The target is a bacterial HD domain-containing protein.

Target sequence: MAWTGIHGVGHWARVLDAGLRVASVTGADPEVVSLFALFHDACRVNDGHDPRHGARGAELAAALLGPRFDGRPDLLRTLVRACACHTDGCRDQDATVGTCWDADRLDLLRVGIRPSPHKLCTDAARDPAVLAWANDRARRGHLPAFARASWLLNDLRGVD

Starting minibinder sequence: MSRKQEVAEKIVDYLLRAYRSGGESRDERLEEALVLFYEFVQNRDSPSLEELADRIDEALEKL

This is the structural model for those sequences.
């Protein structure tokens, strides 16, 4: 699978950026959201039919990140669920899982599918401004320009 | 912690720090970090784990 393809590093970067933007509204855990962006498609073997890649990504995250989540097993379980089930078309009331899935679904236009607001988990992702922003970025296929990165960085560090 | 877990932790740490960083080289560091992560998770034989470890150690030194 090509690192520059539709499931490559550009997609991961856009999911990271969208996930942290949505998390700033939903209160989702930003570490889980960030790691979801990296791991959710990490174990894809093709760009087509690969129904188990979410489960493989979840297994990889659990195998590699156990020490990072010492003392926080709830967060690892949340990451594992977010990755394992992200392709099932479901919604989840949990703010962190819902933010993760919305971050991925906000990038659907990269494959010619406009995100349907009723299939999103969070009101934050249904915001028309967020949808327009995400669709423009997915259409262009670029690594995100982080014009808002400084305020996201402040949120992650707890500065200000 | 296994050697593979150690390298994964370094790559994840570098990637998240590159994402948060500022300045003219930020997009380059983020792209480098994402490519390192891709190679780590998608590769089986090349680059080797120790080649990736050397590259991530060098990248971390430049931050």
């Amino acid at each position: 699978m090509a690192w520059t393809g539709i499931h490559g590093v550009g997609h991961w970067a856009r999911v990271l950026d969208a996930g942290l933007r949505v998390a700033s509204v939903t209160g989702a855990d930003p570490e889980v959201v960030s790691l979801f962006a990296l791991f959710h498609d990490a174990c894809r073997v093709n760009d087509g039919h690969d129904p188990r890649h979410g489960a493989r990504g979840a297994e990889l995250a659990a195998a590699l990140l156990g020490p990072r989540f010492d003392g926080r097993p709830d967060l690892l379980r949340t990451l594992v669920r977010a990755c394992a089930c992200h392709t099932d078309g479901c919604r989840d009331q949990d703010a962190t899982v819902g933010t993760c899935w919305d971050a991925d679904r906000l990038d659907l236009l990269r494959v010619g599918i406009r995100p349907s607001p009723h299939k999103l988990c969070t009101d934050a992702a249904r915001d028309p401004a967020v949808l327009a922003w995400a669709n423009d970025r997915a259409r262009r296929g670029h690594l995100p320009a982080f014009a808002r990165a400084s305020w996201l960085l402040n949120d992650l560090r707890g500065v200000d | 912690m296994s050697r593979k877990q150690e390298v994964a932790e370094k790559i994840v740490d570098y990637l998240l720090r590159a994402y948060r960083s500022g300045g003219e080289s930020r997009d380059e560091r983020l792209e480098e970090a994402l490519v390192l992560f891709y190679e780590f998770v998608q590769n089986r034989d090349s680059p080797s784990l120790e080649e990736l470890a050397d590259r991530i150690d060098e990248a971390l030194e430049k931050l």

Nothing here is measured in an assay: all structures and effects on binding are a model's predictions.

## Mutant 1: L34F

With the starting binder as the baseline, what does L34F do in its second helix?

Prediction: The modelled interaction gets weaker. Leucine touches target V9, whereas phenylalanine meets target W12, L16, L38 and F146. More contact is no guarantee of a better fit, and the ring may be too bulky here.

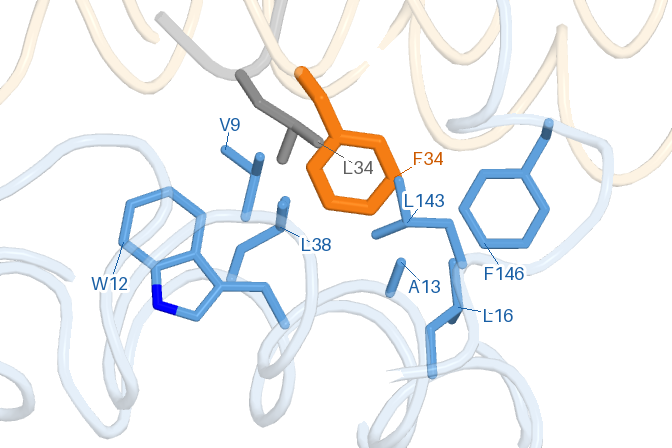
L34F near target V9, W12, L16, L38 and F146, with the old side chain gray, the new one orange and target residues blue. Each close-up shows one of several predicted models, with close polar atoms joined by dashes; a bond that most other predictions lack is treated as absent in the text.

## Mutant 2: E31V

What happens when E31V removes a charge from helix 2?

Prediction: The result is a weaker modelled interaction. Glutamate has no stable partner, while valine reaches target F146, A147 and S150. However, binder M1, L30 and F40 lose their contacts with target P67, F146 and L64, respectively, which may outweigh the gain.

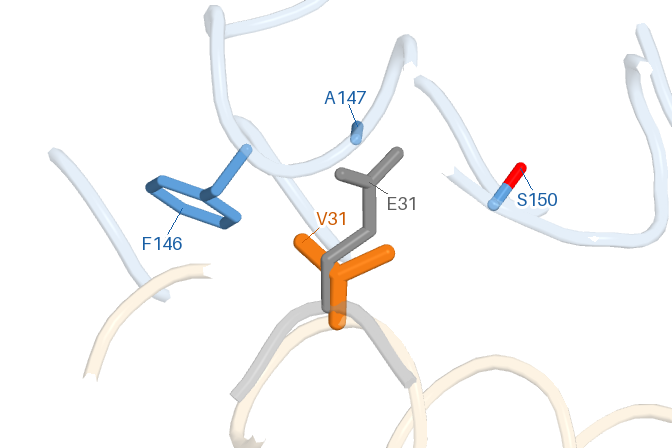
E31V near target F146, A147 and S150, with the old binder overlaid on the new pose.

## Mutant 3: R26N+L30Y

How does the pair R26N+L30Y, early in helix 2, fare?

Prediction: The modelled interaction becomes far weaker. Both original residues rest against target F146. The mutant cannot be placed reliably on the target, so its new contacts are unknown.

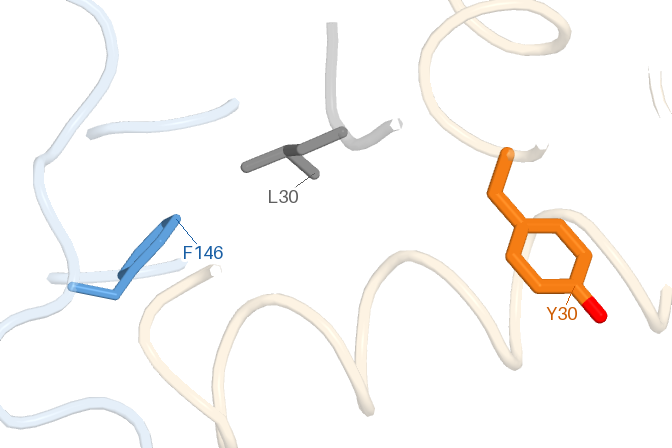
L30Y beside target F146, with the mutant overlaid on the baseline pose.

## Mutant 4: R26N

And what does R26N do alone?

Prediction: Again the modelled interaction is far weaker, with no dependable placement. R26N is thus enough for a large loss, leaving the effect of L30Y unresolved. Arginine's long side chain may cover target F146 in a way that short asparagine cannot.

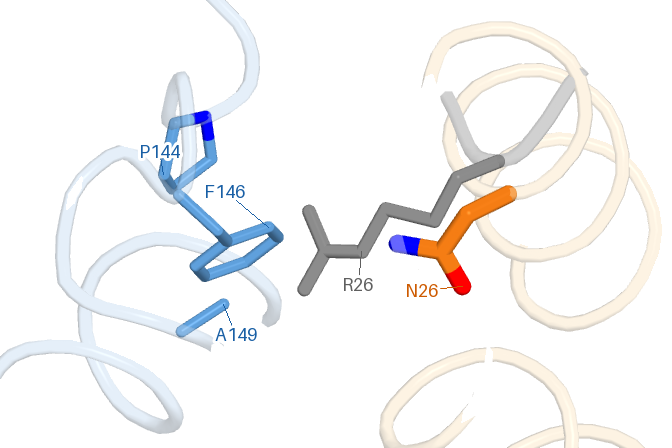
R26N near target P144, F146 and A149, with the mutant overlaid on the baseline pose.

## Mutant 5: K4E

What follows when K4E reverses a charge in helix 1?

Prediction: It weakens the modelled interaction. Lysine only grazes target L64, and glutamate sits more firmly against it, but binder Q42 loses its hydrogen bond to the backbone of target A42. These small changes leave the cause uncertain.

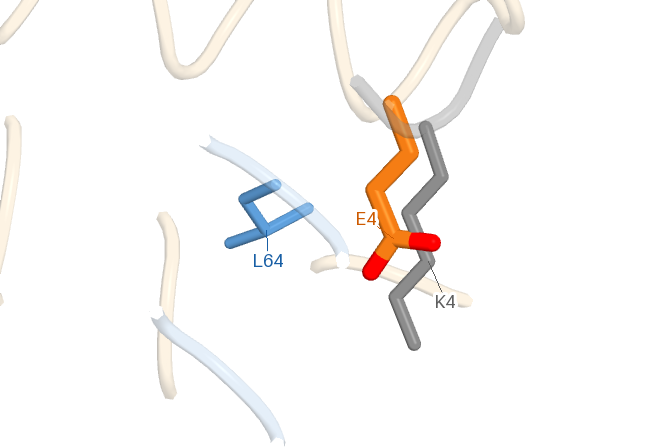
K4E beside target L64.

## Mutant 6: V41L

What difference does one extra carbon make, with V41L late in helix 2?

Prediction: The modelled interaction gets stronger, and this mutant becomes the baseline. Valine contacts target A42 and L60; leucine keeps A42 and trades L60 for target W12 as the binder shifts. Reaching that aromatic ring plausibly explains the gain, which comes even though binder Q42 again loses its hydrogen bond.

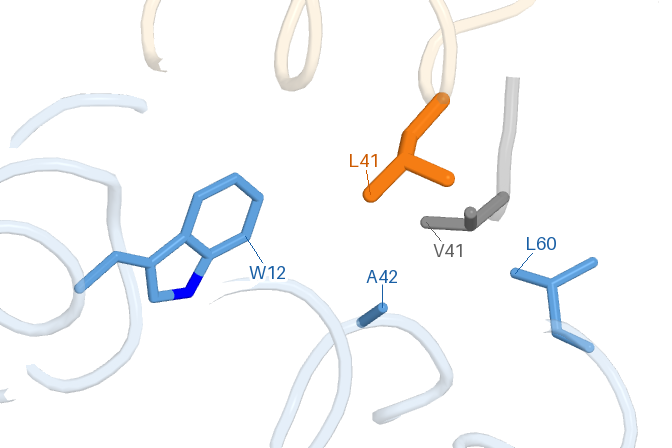
V41L among target W12, A42 and L60.

## Mutant 7: E9I+E39N

With V41L in place, what comes of E9I+E39N, which removes an acid from both helix 1 and helix 2?

Prediction: The modelled interaction weakens sharply. Binder E9 forms a salt bridge with target R68, which isoleucine can touch but cannot pair with by charge. Binder position 39 goes from no lasting contact to brushing target L153 and L156. The lost bridge is a likely contributor, though the mutations are not separated.

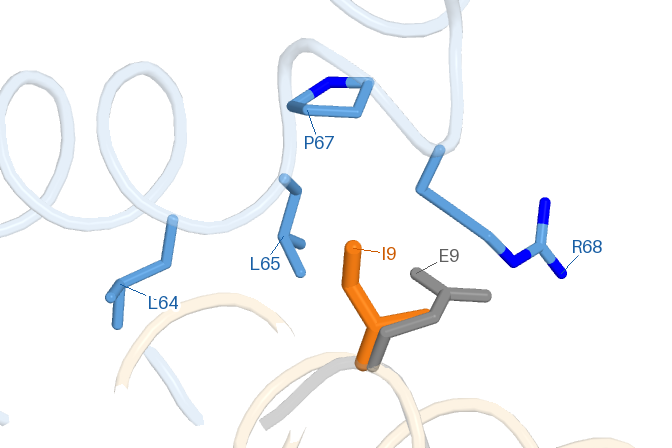
E9I near target L64, L65, P67 and R68.

## Mutant 8: F37Y+E39I

Suppose F37Y+E39I adds a hydroxyl to helix 2 and removes a charge: what then?

Prediction: A much weaker modelled interaction results. Binder F37 nestles against target W12, L38 and F39; tyrosine loses F39 and hydrogen-bonds to the L38 backbone. Binder I39 gains contact with target L153 and L156. Burying a hydroxyl among nonpolar groups may be costly, but either mutation could be responsible.

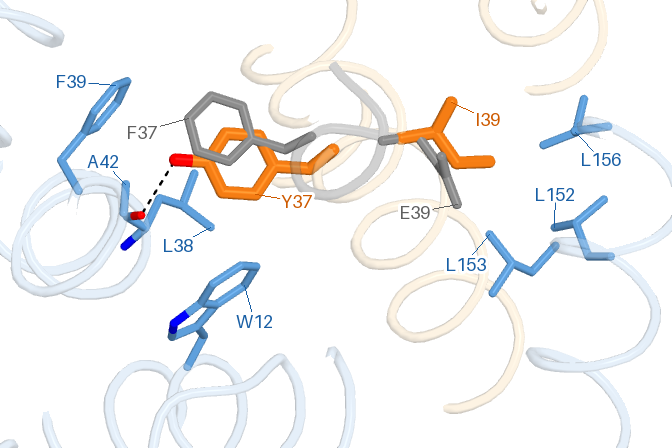
F37Y+E39I with target W12, L38, F39, L153 and L156.

## Mutant 9: L41N

What if L41N substitutes a polar side chain of similar size?

Prediction: The modelled interaction gets far weaker. Leucine lies against target W12 and A42, while asparagine gives up W12 and hydrogen-bonds to the A42 backbone. Together with the valine comparison, this suggests that hydrophobic reach toward W12 is worth more here than a hydrogen bond.

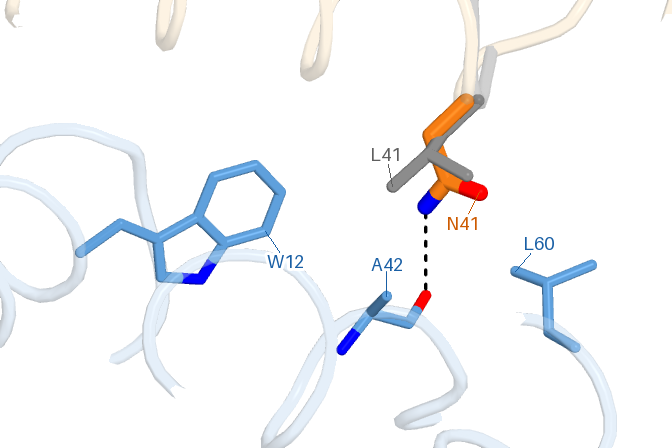
L41N among target W12, A42 and L60.

## Mutant 10: E31G+L36Y

Where does E31G+L36Y lead, shrinking one helix 2 residue and enlarging another?

Prediction: The pair strengthens the modelled interaction and joins V41L in the baseline. In the shifted pose, binder E31 presses against target F146 and A147, which glycine only skims. Binder position 36 has no consistent partner before or after, while binder F37 gains target A42. Removing a charge beside a nonpolar patch may help, though this mutant alone cannot assign credit.

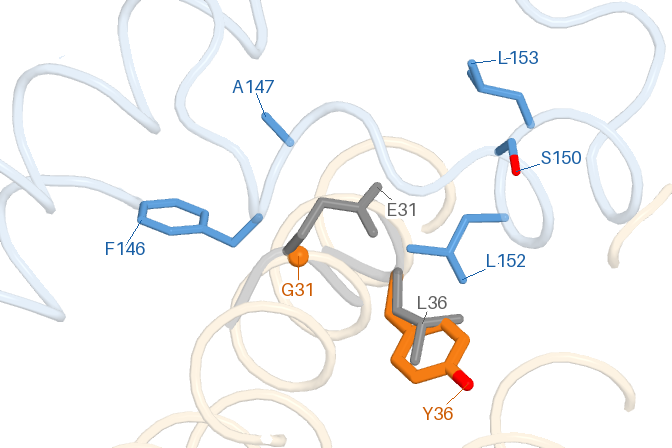
E31G+L36Y near target F146, A147, S150, L152 and L153.

## Mutant 11: K4E+G31F

How does the new baseline respond to K4E+G31F?

Prediction: The modelled interaction is about unchanged, and the baseline stays. Binder position 4 grazes target L64 either way, while F31 spreads well beyond glycine's reach, across target V9, F146, A147, S150 and W151. Since K4E is unfavorable in the starting binder, opposing effects might cancel here.

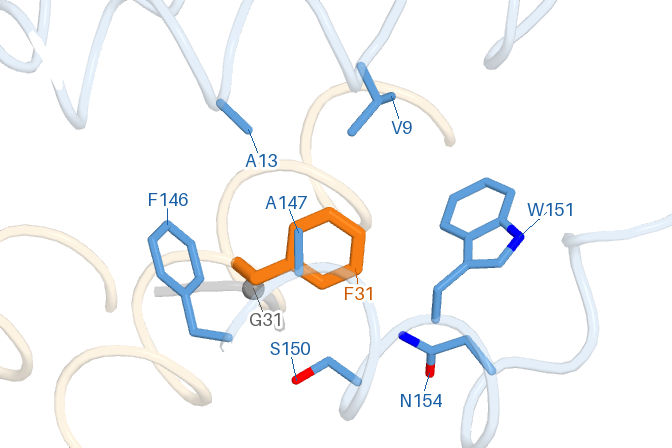
G31F among target V9, F146, A147, S150 and W151.

## Mutant 12: A53G

What is the effect of A53G, in helix 3?

Prediction: The modelled interaction holds roughly steady, and the mutation is not kept. Neither alanine nor glycine engages the target, consistent with a position away from the interface. A new contact between binder R44 and target L60 brings no evident benefit.

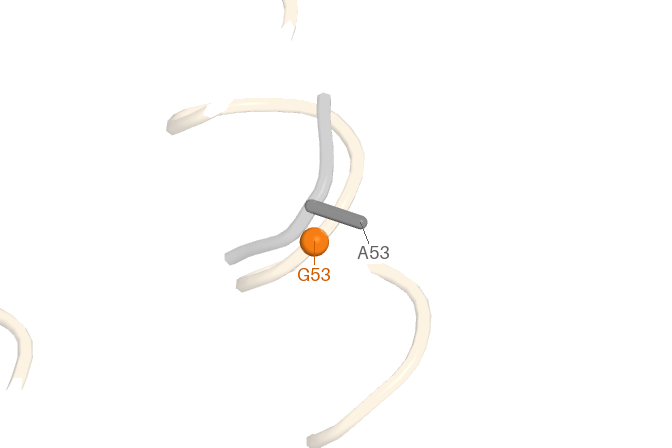
A53G, with no target residue near enough to draw.

## Mutant 13: E9G

What happens when E9G strips a side chain from helix 1?

Prediction: The modelled interaction loses strength. The salt bridge from binder E9 to target R68 gives way to a faint touch. New bridges, from binder D13 to target R68 and binder R20 to target E31, apparently do not compensate. As with isoleucine, the loss suggests that an acid suits this position.

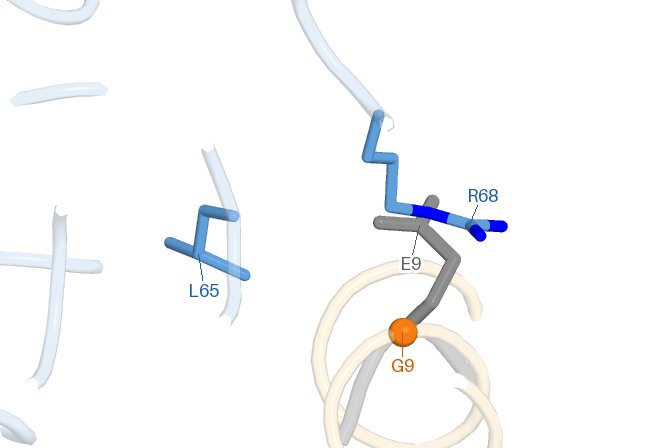
E9G beside target L65 and R68.

## Mutant 14: G31E

What if G31E restores the glutamate while binder Y36 remains?

Prediction: The reversal makes the modelled interaction weaker, so glycine itself contributes to the baseline. It lightly touches target F146 and A147, whereas glutamate brushes target F146 and R148. These slight contacts do not explain the preference, and size alone seems insufficient, given that phenylalanine is tolerated alongside K4E.

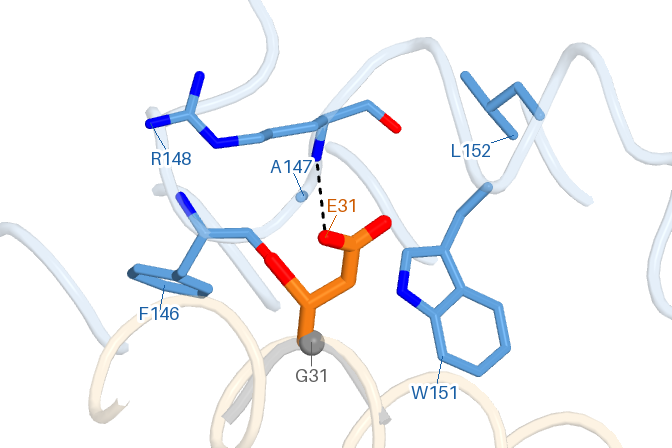
G31E near target F146, A147 and R148.

## Mutant 15: Y38F+R44A

What does Y38F+R44A do, in helix 2 and the following loop?

Prediction: Little changes in the strength of the modelled interaction, so the baseline stands. Phenylalanine keeps tyrosine's contacts with target W3, V9 and W12 and adds target M1 and A2. Binder position 44 has no regular partner in either form. The ring at position 38 appears to matter more than its hydroxyl.

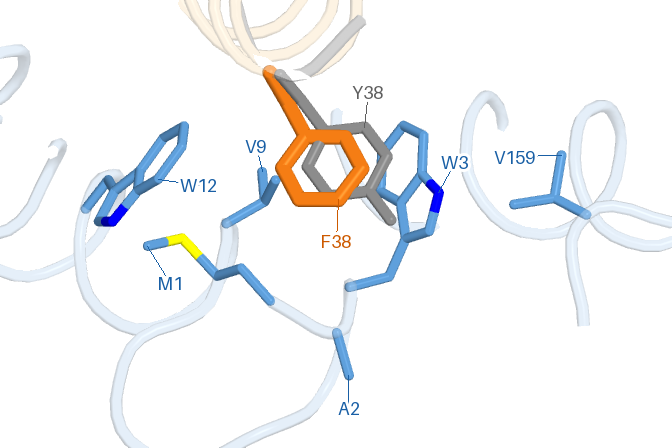
Y38F among target M1, A2, W3, V9 and W12.

## Mutant 16: L34Q+R55E

How about L34Q+R55E, a polar substitution in helix 2 with a charge reversal in helix 3?

Prediction: The modelled interaction is much weaker, and the mutant's placement is uncertain. In the baseline, binder L34 sits against target A13, L16 and F146, while binder R55 makes no sustained contact. An amide in that hydrophobic patch is the likelier cause, though R55E cannot be excluded.

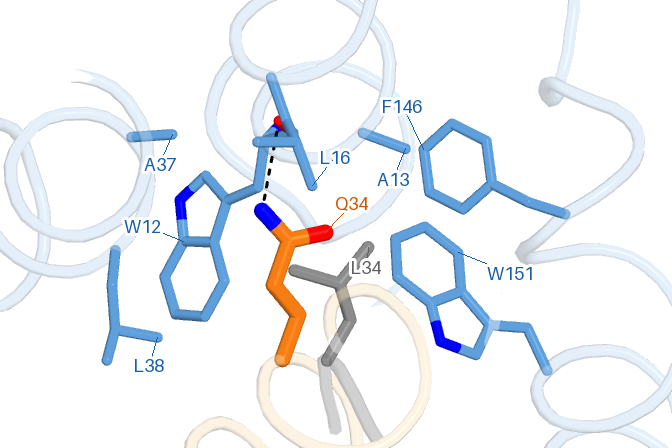
L34Q near target A13, L16 and F146, with the mutant overlaid on the baseline pose.

## Mutant 17: Y19I+E39M

What results from Y19I+E39M, which alters helices 1 and 2?

Prediction: The modelled interaction gets weaker. Binder Y19 covers target L20 and P30; isoleucine keeps P30 but exchanges L20 for target S34. Binder position 39 contacts target L156 as either glutamate or methionine. Losing the ring's reach may matter, but neither mutation is tested alone.

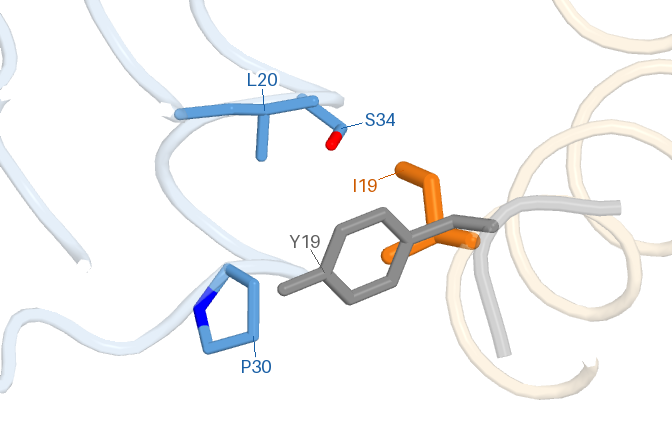
Y19I beside target L20, P30 and S34.

## What the target wants

The best design is mutant 10, carrying E31G+L36Y+V41L. Its modelled interaction is far stronger than the starting binder's, and its interface is predicted with confidence.

Final sequence: MSRKQEVAEKIVDYLLRAYRSGGESRDERLGEALVYFYEFLQNRDSPSLEELADRIDEALEKL

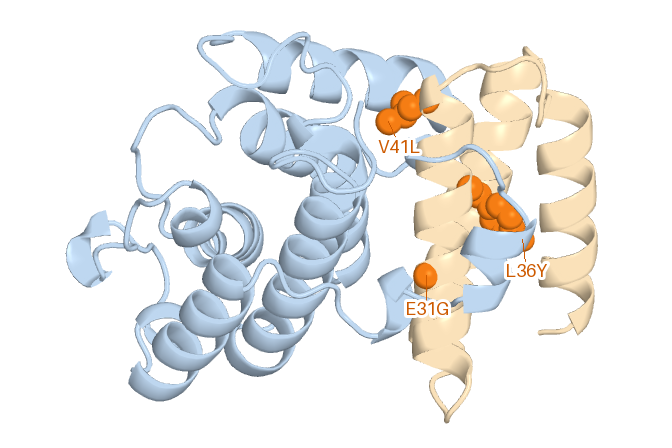
The final complex, with the target pale blue, the binder pale orange and the side chains changed from the start as orange spheres.

The predictions favor a hydrophobic face on binder helix 2: leucine at 34 against target A13, L16 and F146; phenylalanine at 37 against target W12, L38 and F39; an aromatic ring at 38 against target W3, V9 and W12; and leucine at 41 reaching target W12. Around this core, they favor binder E9 opposite target R68, arginine over asparagine at 26, and glycine over glutamate at 31. Support for binder F37 and Y19 comes from paired mutations, and any benefit of Y36 remains unproven.

They disfavor phenylalanine at binder position 34 and asparagine at 41, and probably polar groups at 34 and 37 too. Across these mutants, extra contacts or a new hydrogen bond do not by themselves mean stronger predicted binding.